Interviewer: The target is a DUF928 domain-containing protein from Synechococcales: MLPTRTLLLVALAAALAPPSWAEGGGVRPEDARPPGLLLLQERPGLGGKQAIGIYGAVADAKTPGLWRIKLWDEQPNDVKVRSETIRCTPAAPMRVTSDGPNLYIRELNPGGAITTANHIDHLVWWATCFPEQAGKDPAGLGPLARQLGYSGSLRESEQIVPGRYR

The starting minibinder is: ARMDENGRLNITREQFQELYDRAMAAGGLSPDLSFLLAITHDFFEESGDEELRFTPKDARELDDAIEKYVDQ

The two are predicted to dock like this:
């Protein structure tokens, strides 16, 4: 089972490889945005525009409420694409990321308080779980979240699960 | 016995793979365990690391799963 799934994931990842930036100044990051990108933030930055969005959402066939996405992290002269996992279930909404050596598990509270620190987590989560709300300010979505079954009384947290040091 | 003095669980890629294969073959996993196995599987598939060190909350759940699906 693992070898087959692993090969499919590798093939899919290779097909979604980000554009090369080595061809000189002819292609700007904003001109290379993937089809179906849901733009979440766009603001001026030093040296040009910065943007964050998601695309490529795929529901896991075996785990209800589990969605895999691509995060498009656009800087004026660079784009980073990262895979993330989002849990949409009302009992335990989450955003899961990795930076290579660490797994980060962020438990979220849709319907609760939105701060500067958690704002981006909620933008990504809403765009994944309810794409029709993508890009709206999560601070205004509390009543909708409670209507959708999210209690608003969960505790947010971040768990860092380290791997082995090299 | 698998958990350390701080309640952490070190699980290697090989130990995790055995757990994953047996749990998926058994089916009927709780939603929380299913999610935890999925994100851990994705991490090992994308990372070059040979182990993860889980905190007590997830460590207990994984330790219970090892007892149920691997040690039996």
């Amino acid at each position: 089972m693992l070898p087959t799934r692993t090969l499919l994931l590798v093939a899919l990842a290779a097909a979604l490889a980000p554009p090369s930036w080595a061809e000189g100044g002819g292609v700007r990051p904003e001109d290379a945005r993937p089809p179906g990108l849901l733009l979440l933030q766009e603001r001026p930055g030093l040296g040009g525009k910065q943007a964050i969005g998601i695309y490529g959402a795929v529901a896991d066939a075996k785990t209800p409420g589990l969605w895999r996405i691509k995060l498009w992290d656009e800087q004026p002269n660079d784009v980073k694409v990262r895979s993330e996992t989002i849990r949409c279930t009302p009992a335990a909404p989450m955003r899961v990321t990795s930076d290579g050596p660490n797994l980060y598990i962020r438990e979220l509270n849709p319907g609760g308080a939105i701060t500067t620190a958690n704002h981006i987590d909620h933008l990504v989560w809403w765009a994944t779980c309810f794409p029709e709300q993508a890009g709206k300010d999560p601070a205004g979505l509390g009543p909708l979240a409670r209507q959708l079954g999210y209690s608003g009384s969960l505790r947010e947290s971040e768990q860092i699960v380290p791997g082995r040091y090299r | 016995a698998r958990m350390d003095e701080n309640g952490r669980l070190n699980i290697t890629r090989e130990q995790f793979q055995e757990l994953y294969d047996r749990a998926m073959a058994a089916g009927g996993l709780s939603p929380d365990l299913s999610f935890l196995l999925a994100i851990t599987h994705d991490f090992f598939e994308e990372s070059g690391d040979e182990e993860l060190r889980f905190t007590p909350k997830d460590a207990r759940e994984l330790d219970d799963a090892i007892e149920k699906y691997v040690d039996q």

Designer: Every structure and binding outcome here is a prediction, with no measurement behind it.

Interviewer: Would changing the binder's R to A at position 8, D to N at 32, I to T at 39 and E to D at 45 be expected to raise or lower binding?

Designer: Lower it sharply, most likely. Binder D32 normally forms a salt bridge with target R87, and I39 rests against target T85, V96 and I105. The variant has no reliable pose. Losing charge and hydrophobic surface could explain that, though no change is isolated.

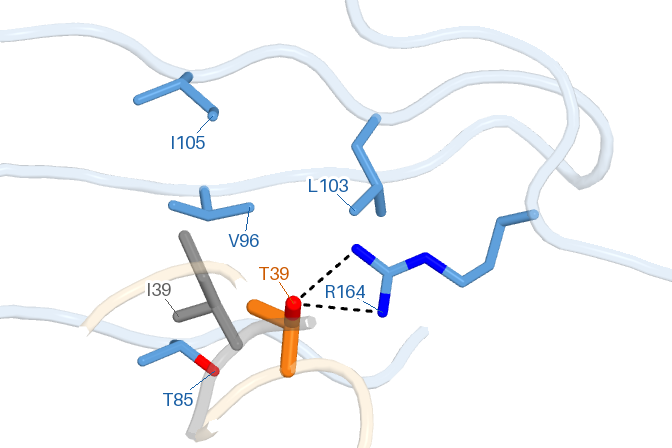
I to T at position 39, with the old side chain gray, the new orange, and target residues including T85, V96 and I105 blue. Throughout, dashed lines are the polar contacts of just the one model drawn; the text follows the consensus of the predictions, so the two can differ.

Interviewer: Say whether F to Y at position 35 raises binding.

Designer: It doesn't; predicted binding falls steeply, with no dependable pose. Binder F35 nestles among target L66, T85, R87, M94 and V96, where an added hydroxyl may be hard to bury.

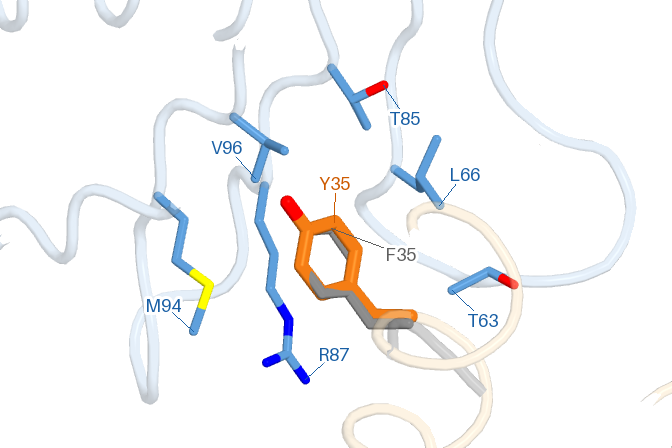
F to Y at position 35, overlaid on the earlier pose near target L66, M94 and V96.

Interviewer: Does L to S at position 52 bring stronger binding?

Designer: No, modelled binding weakens greatly, and placement becomes uncertain. L52, on the binder's second strand, leans on target V161, which small, polar serine probably cannot cover.

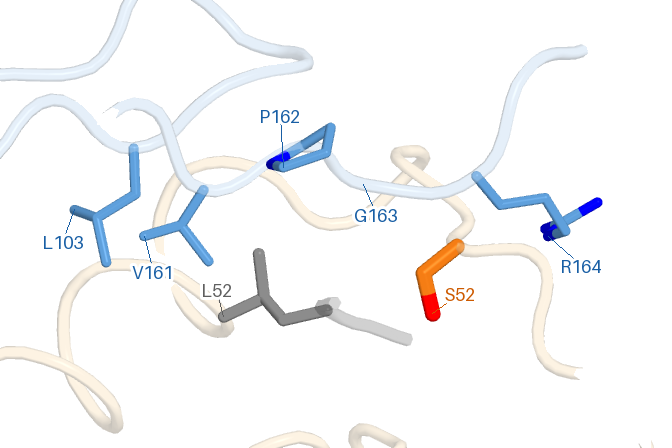
L to S at position 52, overlaid on the earlier pose near target V161.

Interviewer: Might F to Y at position 43 make a weaker binder?

Designer: Yes, far weaker in the prediction, with no convincing pose. Binder F43 fits against target S98, P101, N102 and L103, perhaps leaving no room for a hydroxyl at the ring's tip.

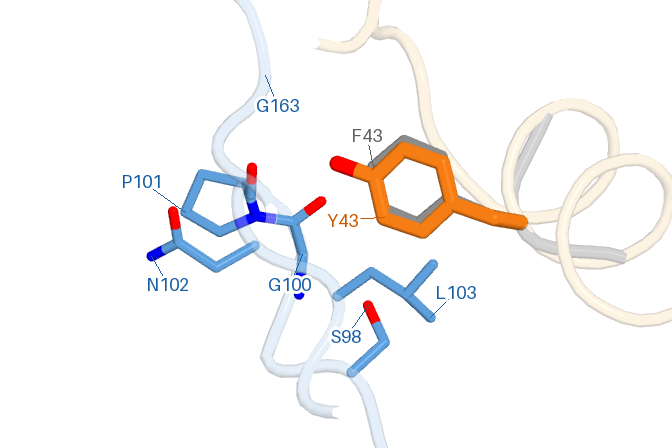
F to Y at position 43, overlaid on the earlier pose near target S98 and L103.

Interviewer: Would L to I at position 52 raise or lower expected binding?

Designer: Lower it greatly, with no settled pose. Isoleucine is still hydrophobic but branches nearer the backbone, suggesting that shape matters against target V161.

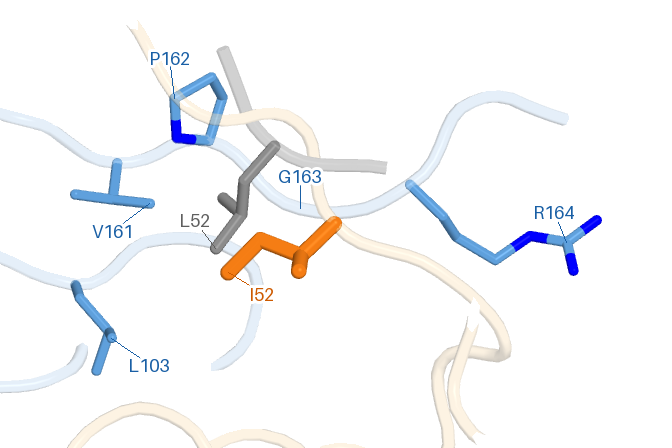
L to I at position 52, beside target L103 and V161.

Interviewer: Say whether R to E at position 53 raises binding.

Designer: It does in the prediction, and this variant becomes the incumbent, the design that changes now build on. Position 53 keeps its backbone hydrogen bond to target P162 and trades packing there for a salt bridge with target R164, which also gains a hydrogen bond from binder N10. Complementing that arginine's charge plausibly helps here.

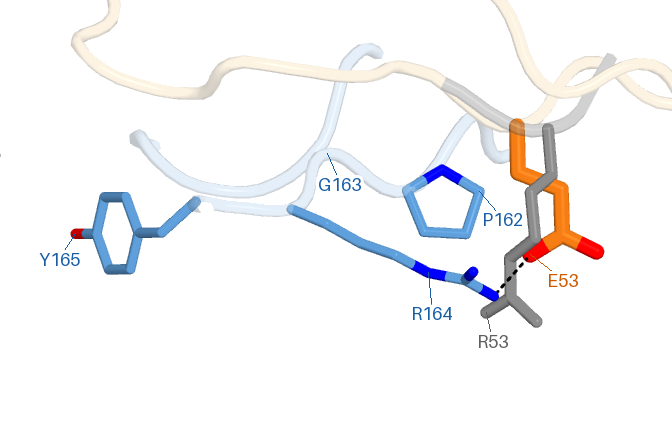
R to E at position 53, beside target P162 and R164.

Interviewer: Does F to D at position 43 strengthen binding over the incumbent?

Designer: No, computed binding drops heavily, and the pose is unresolved. A short, charged side chain probably cannot replace the ring against target S98, P101 and L103.

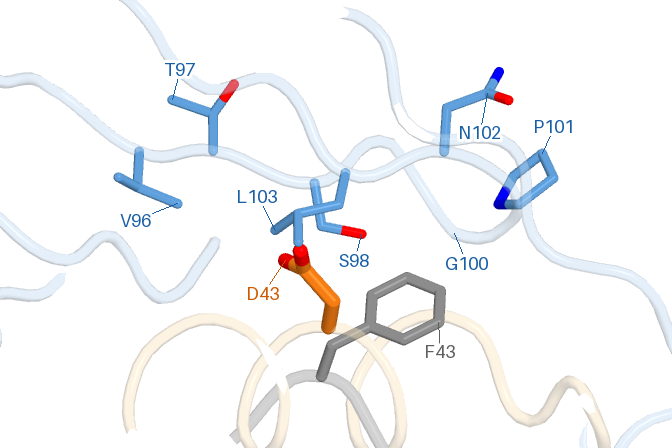
F to D at position 43, overlaid on the earlier pose near target P101 and L103.

Interviewer: Is the binder weaker with D to Q at position 32, F to I at 35, F to M at 43 and E to N at 46?

Designer: Yes, it is predicted to be much weaker, without a reliable pose. Two interface rings go, along with the charge facing target R87, so their effects cannot be separated.

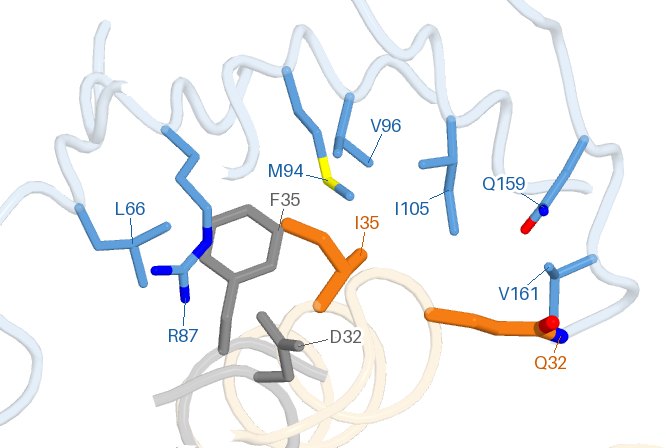
F to I at position 35 and D to Q at 32, with target L66, R87 and M94.

Interviewer: Would F to H at position 43 with E to N at 53 raise or lower expected binding?

Designer: Raise it, most likely, and both carry forward. Binder H43 hydrogen-bonds to target S98 and the P101 backbone while lying against N102 and L103. Binder N53 keeps the backbone bond but gives up the salt bridge, so that bridge appears dispensable. A compact polar ring may suit position 43, though the pair shares the credit.

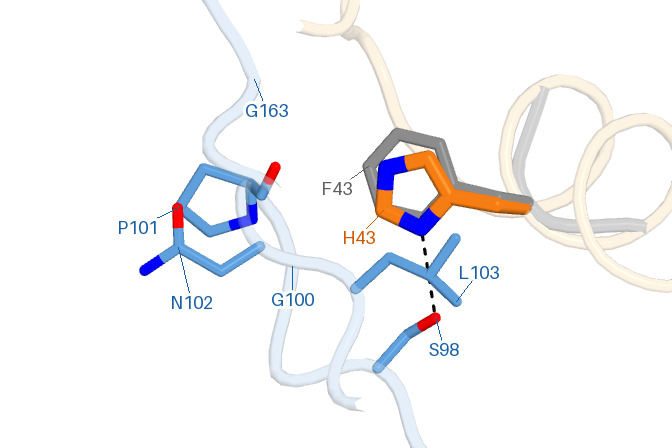
F to H at position 43, beside target S98, P101, N102 and L103.

Interviewer: Say whether D to N at position 58 raises binding.

Designer: It doesn't; predicted binding is about flat, and the incumbent stays. Either residue only grazes target I105 and Q159, so the charge seems unimportant.

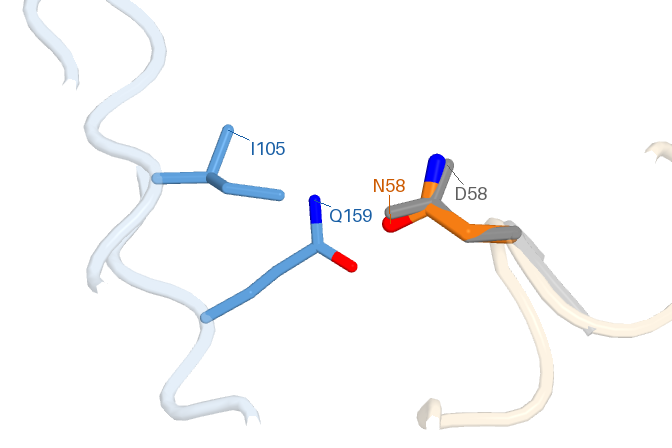
D to N at position 58, beside target I105 and Q159.

Interviewer: Does H to S at position 43 bring stronger binding?

Designer: No, modelled binding weakens severely. Serine loses the hydrogen bonds to target S98 and P101 and scarcely reaches L103. Polarity without the ring's reach seems insufficient.

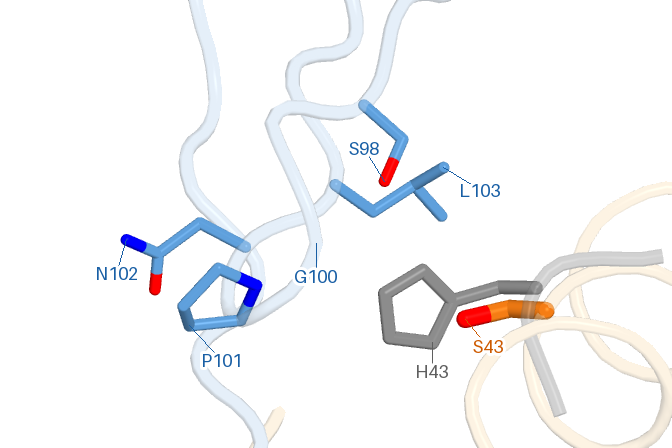
H to S at position 43, beside target S98, P101 and L103.

Interviewer: Might G to E at position 48 make a weaker binder?

Designer: Not weaker, just about equivalent in the prediction, so the incumbent stands. This loop position now rests against target Y165, while binder F35 loses touch with target T63. An added contact need not bring a net gain.

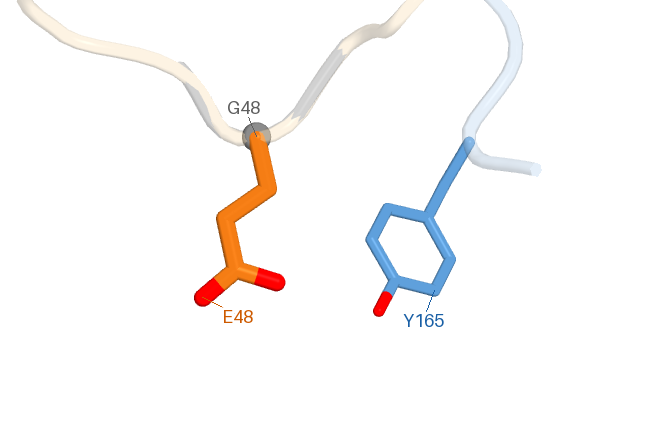
G to E at position 48, beside target Y165.

Interviewer: Would D to F at position 32, D to H at 42, S to T at 47 and D to E at 58 raise or lower expected binding?

Designer: Lower it drastically, leaving no trustworthy pose. Binder D32 and D42 pair with target R87 and R68, respectively, and removing both acids is a plausible cause.

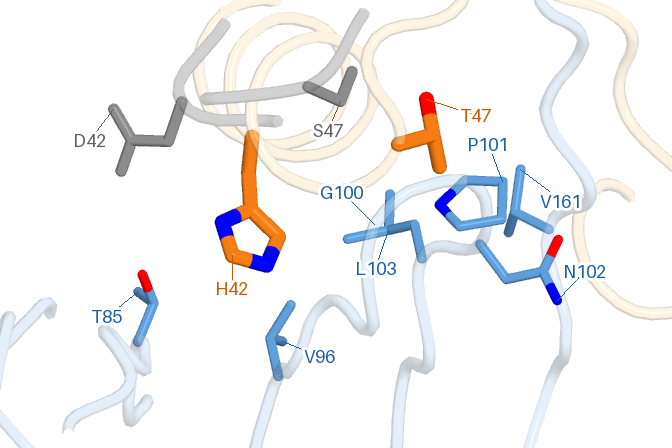
D to H at position 42 and S to T at 47, overlaid on the earlier pose with target T85 and G100.

Interviewer: Say whether E to W at positions 50 and 51 raises binding.

Designer: It doesn't; computed binding plunges, and placement is uncertain. Both glutamates make backbone hydrogen bonds with target R164, and binder E51 adds a salt bridge to it. Two bulky rings may disrupt that strand pairing.

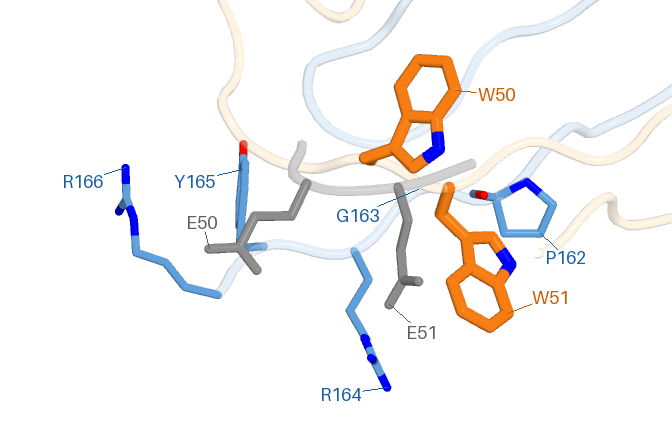
E to W at positions 50 and 51, overlaid on the earlier pose near target R164, Y165 and R166.

Interviewer: Does binding strengthen with P to W at position 31, S to Y at 34, F to Q at 35 and K to N at 57?

Designer: No, predicted binding is far weaker, with no clear pose. The changes remove the binder's F35 ring, the serine that hydrogen-bonds to target T63 and the lysine paired with target E107. Any could matter.

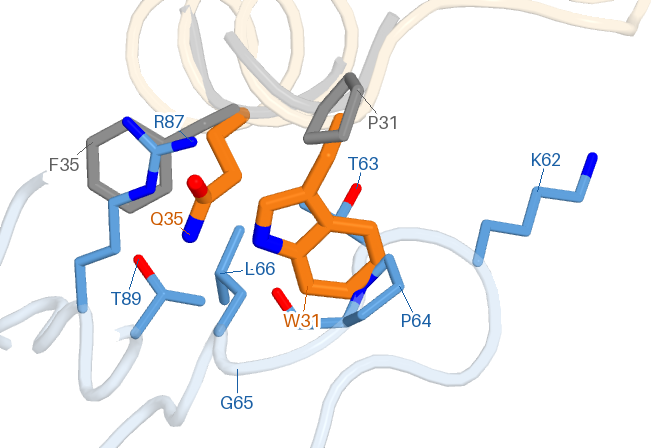
F to Q at position 35 and P to W at 31, overlaid on the earlier pose near target T63, L66 and R87.

Interviewer: Is the binder weaker with F to D at position 35, A to T at 38, E to Q at 46 and L to R at 52?

Designer: Yes, much weaker as modelled, and it cannot be placed reliably. Charges replace the hydrophobic side chains facing target M94, V96 and V161, probably a poor match for those nonpolar surfaces.

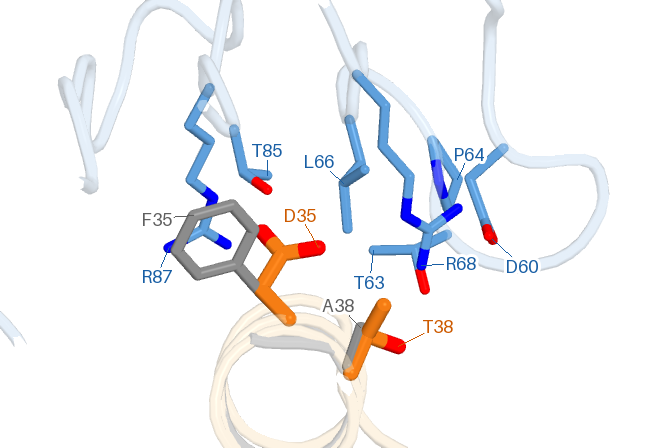
F to D at position 35 and A to T at 38, overlaid on the earlier pose near target L66, R68 and T85.

Interviewer: Would E to Q at position 46 with D to Y at 49 raise or lower expected binding?

Designer: Lower it, most likely. Binder Y49 adds contact with target R164 and Y165, while position 46 still only brushes target S83. Binder H43 loses its contacts with target S98 and N102, so the larger loop residue may disturb the neighbouring fit.

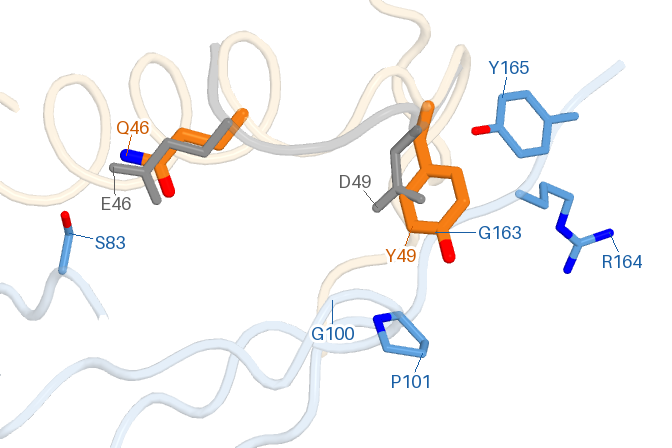
D to Y at position 49 and E to Q at 46, with target S83, R164 and Y165.

Interviewer: Say whether binding rises with D to V at position 49, N to R at 53, P to G at 56 and D to N at 58.

Designer: It does in the prediction, making this the incumbent. Binder V49 keeps contact with target P101 and G163 and adds R164 and Y165, while binder R53 again lies against target P162. Binder P31 and T55 gain backbone hydrogen bonds to target R87 and Q159, although the hydrogen bonds to target T63 and S98 go. No single change can take the credit.

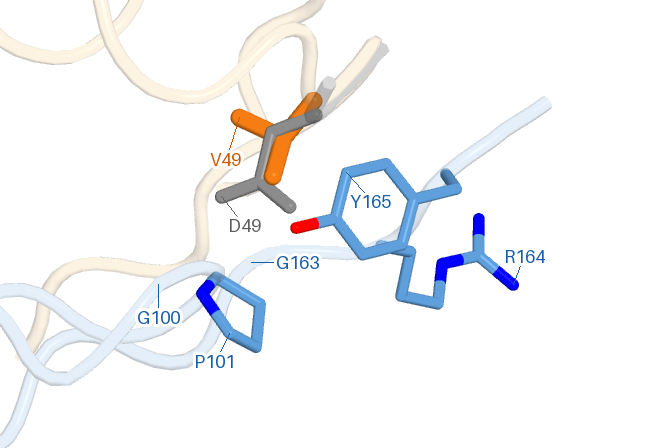
D to V at position 49, beside target P101, G163, R164 and Y165.

Interviewer: Might A to K at position 38, F to W at 54, T to L at 55 and G to N at 56 make a weaker binder?

Designer: Yes, it is predicted to be weaker, so the incumbent stays. Binder K38 gains a salt bridge with target D60, and W54 reaches target L103 and I105 as well as V161. However, binder L55 loses threonine's side-chain hydrogen bond to target Q159, and P31 loses its bond to target R87. These mixed contacts don't clearly explain the decline.

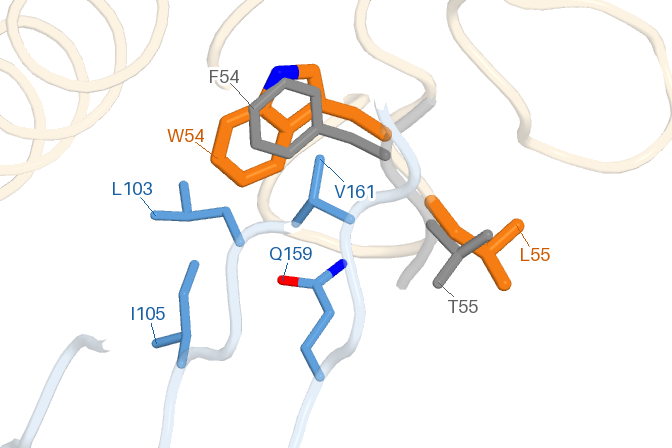
F to W at position 54 and T to L at 55, with target L103, I105, Q159 and V161.

Interviewer: Which variant ranks highest overall?

Designer: The one differing from the start by H43, V49, G56 and N58, with far better predicted binding and a confidently modelled interface: ARMDENGRLNITREQFQELYDRAMAAGGLSPDLSFLLAITHDHFEESGVEELRFTGKNARELDDAIEKYVDQ

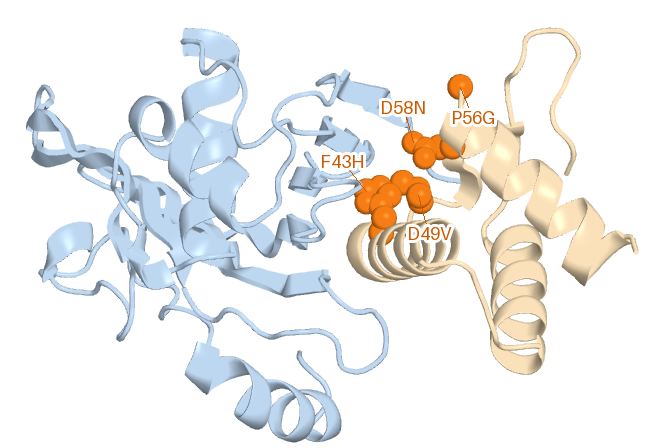
The whole final complex, target pale blue and binder pale orange, with side chains that differ from the start as orange spheres.

Interviewer: What does this target want from a binder?

Designer: On the binder's second helix, the predictions favor F35 and I39 against the patch around target V96, flanked by acids at 32 and 42 for target R87 and R68. Support for I39 and those acids comes only from contacts and combined changes. Binder position 43 suits a compact ring, with histidine in the best design.

They also favor binder residues 50 to 55 running along target Q159 to R166 through backbone hydrogen bonds. Binder L52 and F54 cover target V161, E51 pairs with target R164, and T55 hydrogen-bonds to target Q159. On either side, binder V49 adds packing and K57 meets target E107. Binder positions 48, 53 and 58 appear more tolerant.

The predictions argue against tyrosine at 35; tyrosine, aspartate or serine at 43; serine or isoleucine at 52; and paired tryptophans at 50 and 51. At the main packing positions, even a close chemical relative can be a poor substitute.